Researcher: The target is a four helix bundle protein.

Target sequence: MAYQDLAERLEDFAAEIIKLYAVMPKSYAGQYLAQQLIRSACSSALNYGEALGAGTKKDRINKLRISLKELRESLRNLNIQKKADLINMSDCERLVKENDELIRIVVTLIKNSDGE

Starting minibinder: GESEEGKKRREKVRLIREFQASMAEKTKVFKKMMDVYMQLEITEAELAEDGGEREEELEERIEELEEEIAGYEKIMEKYEKPQKKIIEKLKAL

This is the structural model for those sequences.
Amino acid sequence: MAYQDLAERLEDFAAEIIKLYAVMPKSYAGQYLAQQLIRSACSSALNYGEALGAGTKKDRINKLRISLKELRESLRNLNIQKKADLINMSDCERLVKENDELIRIVVTLIKNSDGE
Amino acid sequence: GESEEGKKRREKVRLIREFQASMAEKTKVFKKMMDVYMQLEITEAELAEDGGEREEELEERIEELEEEIAGYEKIMEKYEKPQKKIIEKLKAL
């Protein structure tokens, strides 16, 4: 997958999570998880975008690793919300699948960047 | 010169950044409110164990904590309309 295509997938992932916020539970537990999910999903997309503009290989890899960390946090969050029945099952399963795919792609990019 | 697709993607990124910033500020308030909820739970547990000697003191403290929570809830509500507007803009893209 081309780097710019992945950037758009990460942006779309964050945007879908933002749109889902409108229907997430207003309970304190629901709001706590929603706020953390928004932070991690948005941060992942934005740090990947910074990696594309990085001036050095080291900076690019660092930004990719931050993006990966945030994706793993969002996946853990989505799985918790799934188990707690906090969001619609269909939306959750779709987002978990996309999140997992994005993780795998970013891991591959980091490995390839290390070999360059 | 920028294509319509490029304009939409740039706007999407702008909206994501705006929503993240809004949520970061809301989260600071939420965390303060959660600290007060923790104090409330501790105080309620103290009241349950007290045997009566501190009843008026603890009940007054509970009322103060509940009032503080209500204050944070009103602050939290101020983020709802701007956040819904961002969501509407994202849906329109």

All structures and binding outcomes here are computed predictions, and none has been measured.

What does Q20->S/M23->L do? On the binder's first helix, Q20 touches the target's C42, and M23 lies against its Y21, Q35 and I38.

Modeller: The variant ranks far below the starting design. S20 still meets C42, but L23 loses target Y21, perhaps because branched leucine lacks methionine's reach.

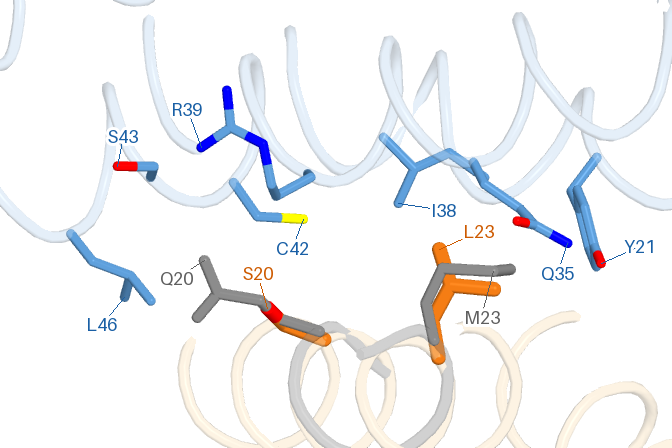
Q20->S/M23->L near target Y21, Q35, I38 and C42, with old side chains gray, new ones orange and target residues blue. Throughout, dashed lines are the polar contacts of just the one model drawn; the text goes by what most predictions agree on, which may be fewer bonds.

Researcher: And K31->E/Q83->K? Binder K31 has no stable partner, while Q83, on the second helix, grazes target Y21.

Modeller: The predicted effect is strongly negative. E31 stays free, and binder K83, E80 and I87 engage Y21, while I87 leaves target A22. These contacts don't explain so large a drop.

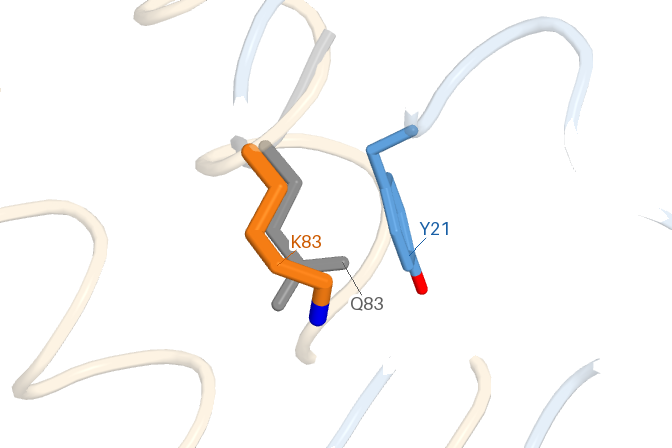
Q83->K beside target Y21.

Researcher: What about R9->G/Q20->E/Y37->F? Binder R9 lies along target E8 and forms a salt bridge with E11, Q20 meets C42, and Y37 makes no lasting contact.

Modeller: That is expected to reduce affinity sharply. E20 keeps target C42 and F37 reaches Y28, but G9 only brushes E11. Glycine gives up the charge pairing and tends to loosen helices, which may outweigh the added contact.

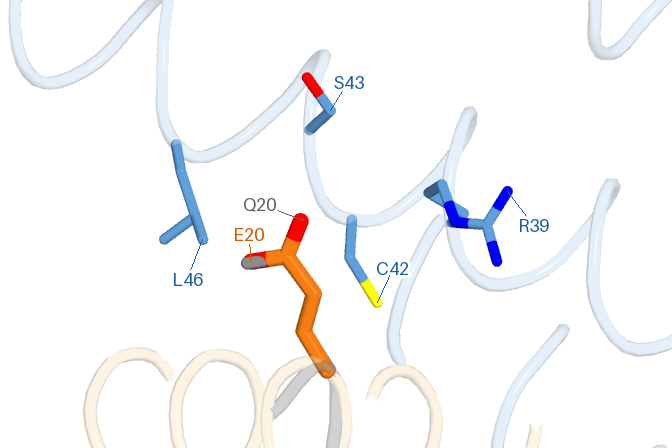
Q20->E near target R39, C42, S43 and L46.

Researcher: Take R9->K/V13->R/F19->R. Binder R9 and V13 both touch target E11, and F19 rests on I18, Y21 and I38.

Modeller: It scores far below the starting design. The variant has no reliable predicted placement, so its contacts are unknown. A charged arginine would plausibly suit that hydrophobic patch poorly.

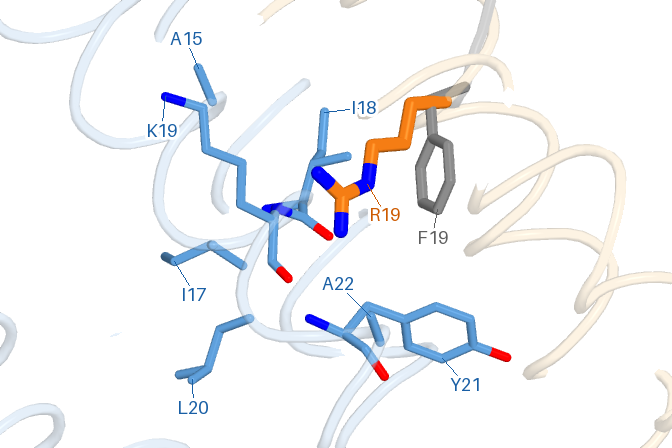
F19->R near target I18, Y21 and A22, with the variant overlaid on the earlier design's pose.

Researcher: How does K12->L/F30->Y/K91->N fare? Binder K12 pairs with target D12 and touches E11 and A15. F30 sits among target Y28, Q31, Y32 and Q35, and K91 meets K19.

Modeller: It ranks much lower. Y30 hydrogen-bonds to the backbone of target Y28 but loses Q31, and N91 keeps K19. L12 retains only E11, and binder I16 and I87 slip off target I18. The lost salt bridge and looser packing could both contribute.

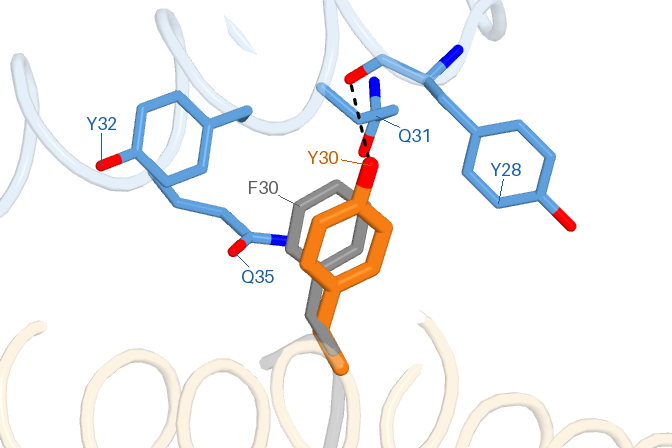
F30->Y among target Y28, Q31, Y32 and Q35.

Researcher: What of V13->I/I16->V? Binder V13 touches target E11, while I16 spans E11, A14, I18, C42 and L46.

Modeller: A large fall in affinity is predicted. I13 keeps E11, while V16 gains target A15 but loses E11 and L46. Valine may be too short to fill this space between target helices.

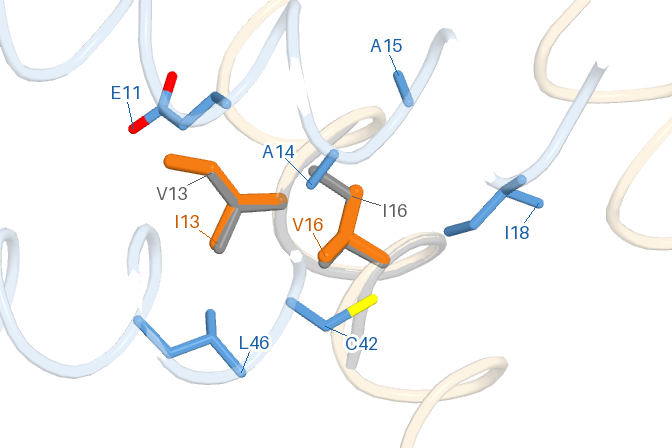
V13->I/I16->V near target E11, A14, I18, C42 and L46.

Researcher: Consider F19->V/F30->M/I69->T. Binder F19 covers target I18, Y21 and I38, F30 occupies the site around Y28 and Y32, and I69 skims Y28.

Modeller: This scores well below the starting design. V19 holds only target I18, M30 loses Q31, and T69 has no steady partner. New contacts form elsewhere, but probably cannot replace the broad surfaces of the aromatic rings.

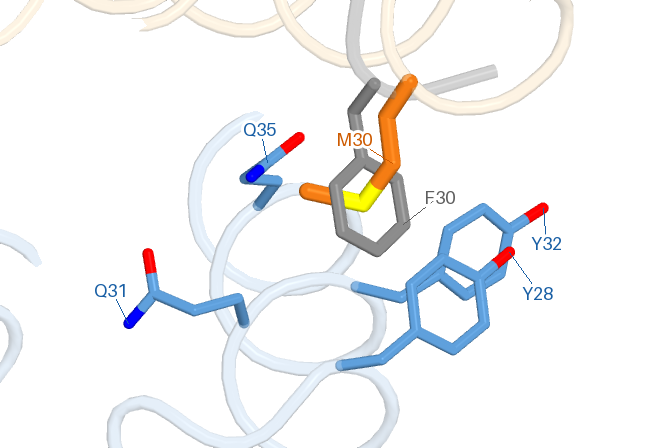
F30->M among target Y28, Q31, Y32 and Q35.

Researcher: And Q20->A/Y37->Q? Binder Q20 lies against target C42, and Y37 has no consistent contact.

Modeller: The pair is expected to enhance affinity, and becomes the best design so far. A20 keeps C42, and Q37 now reaches target Y28. Alanine favors helices and may fit comfortably here, while glutamine extends the interface. Either could be responsible.

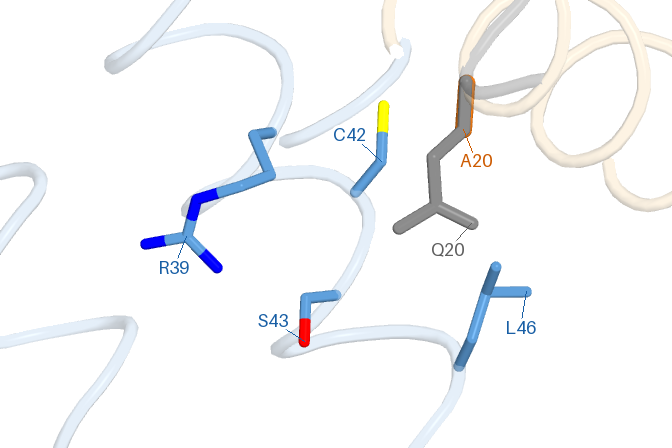
Q20->A near target R39, C42, S43 and L46.

Researcher: Building on that, what does M23->Q/Q83->M do? Binder M23 contacts target Y21, Q35 and I38, and Q83 only just reaches Y21.

Modeller: It ranks far lower than the best design so far. M83 settles against Y21, but Q23 keeps only Q35, and binder R17 loses target L46. A polar amide is probably a poor substitute for methionine beside Y21 and I38.

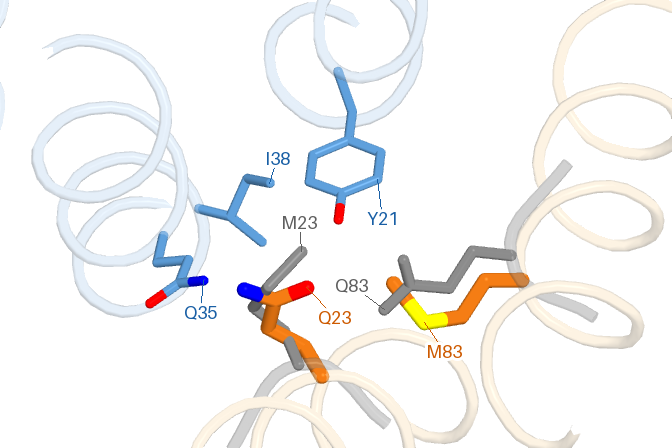
M23->Q/Q83->M near target Y21, Q35 and I38.

Researcher: What about M33->A/V36->L/I42->A? Binder M33 touches target Y28, while V36 and I42 have no regular target partner.

Modeller: The variant scores above the best design so far and replaces it, so these mutations carry forward alongside A20 and Q37. A33 still touches Y28, and L36 and A42 stay out of the interface. The contacts don't explain the gain, though each new residue favors helices more than its predecessor.

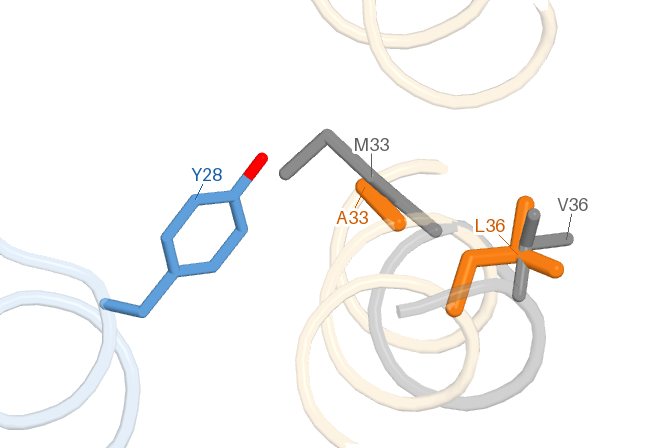
M33->A/V36->L with target Y28.

Researcher: How about F30->L/K91->F? Binder F30 nestles among target Y28, Q31, Y32 and Q35, and K91 lies against K19.

Modeller: The predicted effect is negative. F91 keeps K19, and binder K31 picks up target Y32, but L30 loses Q35. Leucine may fill the site less completely than a flat ring.

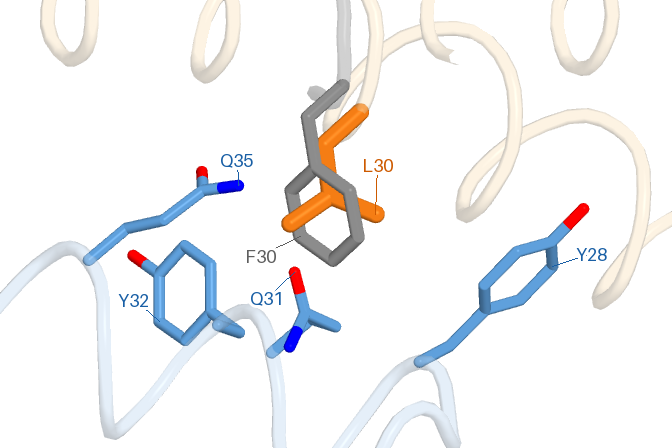
F30->L among target Y28, Q31, Y32 and Q35.

Researcher: And I16->N/F30->L? Binder I16 now touches target E11, A14, I18 and C42, with F30 in the site just described.

Modeller: Affinity is expected to drop steeply. L30 again loses target Q35. N16 hydrogen-bonds to the backbone of E11 and touches A15 and I18, but gives up A14 and C42. The larger drop than with F30->L/K91->F suggests that a polar residue is costly at 16, although position 91 also differs.

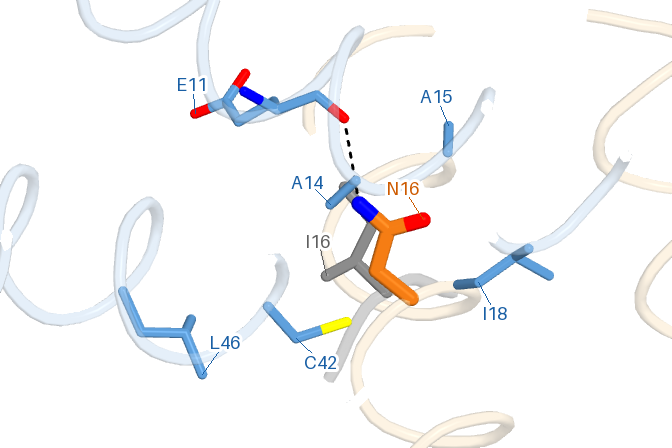
I16->N near target E11, A14, A15, I18 and C42.

Researcher: What happens with I16->L/M23->L/K91->Q? Binder I16 reaches across to target I18 and C42, M23 meets Y21, Q35 and I38, and K91 meets K19.

Modeller: It ranks lower than the best design so far. Q91 keeps K19, but L23 again misses Y21. L16 touches target E11, A14 and A15, leaving I18 and C42, and binder R9 loses a salt bridge it had formed with target D5. Shape seems to matter as well as hydrophobicity.

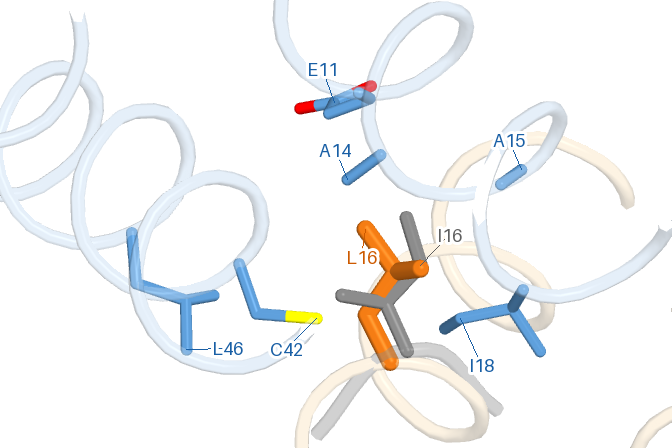
I16->L near target E11, A14, A15, I18 and C42.

Researcher: Take K26->Y/G71->E/K84->E. Binder K26 hydrogen-bonds to target Y21, whereas G71 and K84 make no steady contact.

Modeller: This is expected to reduce affinity. Y26 leans on target Q35 instead, both glutamates stay free, and binder I16 and I87 lose target I18. The missing hydrogen bond may matter, as may adding negative charge against a target with an acidic patch.

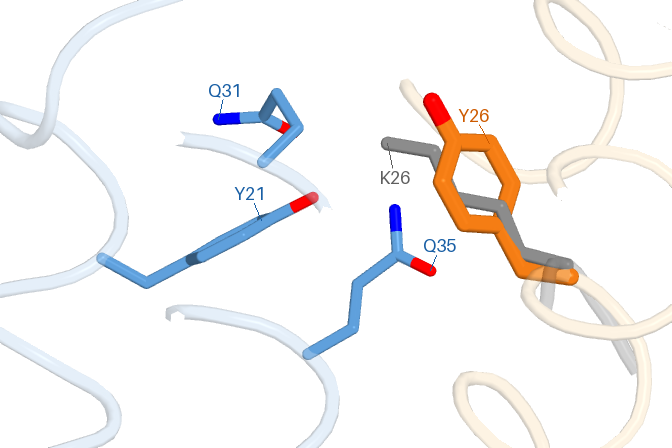
K26->Y near target Y21, Q31 and Q35.

Researcher: What of R9->S/F30->I? Binder R9 forms salt bridges with target D5 and E11 and touches E8, while F30 contacts Y28, Q31, Y32 and Q35.

Modeller: It scores far below the best design so far. S9 offers just a hydrogen bond to E11, and I30 retains only Q31. Neighboring binder residues pick up target Y28, Y32 and Q35, but apparently cannot make up for the lost charge and ring.

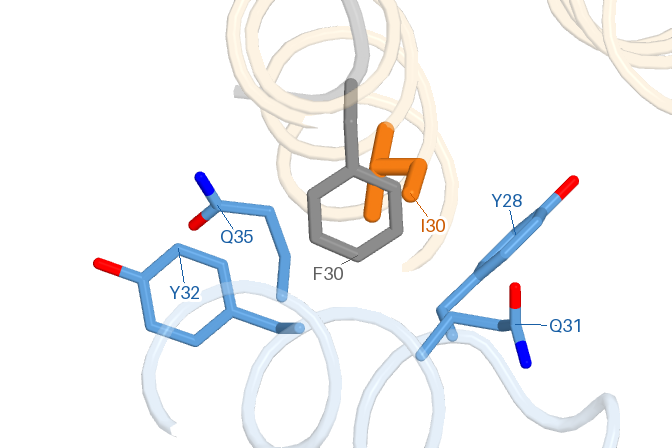
F30->I among target Y28, Q31, Y32 and Q35.

Researcher: And R9->K/A33->M? Binder R9 pairs with target D5 and E11, and A33 touches Y28.

Modeller: The variant ranks lower. M33 still touches Y28, but binder E73 loses its hydrogen bond to that tyrosine. K9 only grazes target E8 and E11, so charge alone may not replace arginine's longer, forked side chain. Restoring methionine could also undo part of the earlier gain.

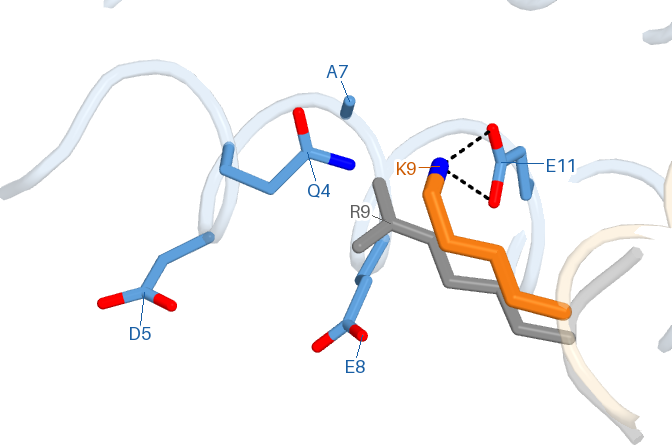
R9->K near target D5, E8 and E11.

Researcher: Which design is best overall, and what does this target want?

Modeller: The best carries Q20->A/M33->A/V36->L/Y37->Q/I42->A and ranks above the start, with a confidently predicted interface.

Final sequence: GESEEGKKRREKVRLIREFAASMAEKTKVFKKAMDLQMQLEATEAELAEDGGEREEELEERIEELEEEIAGYEKIMEKYEKPQKKIIEKLKAL

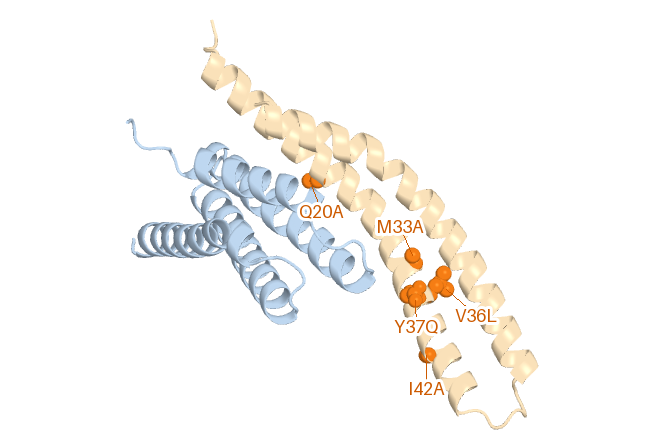
The whole final complex, with the target pale blue, the binder pale orange and side chains that differ from the start as orange spheres.

Modeller: Mutations came in groups, so single-position preferences are inferences. The predictions favor a hydrophobic stripe along the binder's first helix: isoleucine at 16 against target I18 and C42, phenylalanine at 19 and methionine at 23 against Y21 and I38, and phenylalanine at 30 beside Y28 and Y32. Binder I87 and L90 also cover target I18 from the second helix.

Around that stripe, they favor arginine at 9 and lysine at 12 for the target's acidic D5, E11 and D12, and lysine at 26 for a hydrogen bond to Y21. Alanine suffices at binder 20 and 33, and glutamine at 37 reaches target Y28. They disfavor shrinking, reshaping or adding polarity to the hydrophobic anchors, and giving up the salt bridges.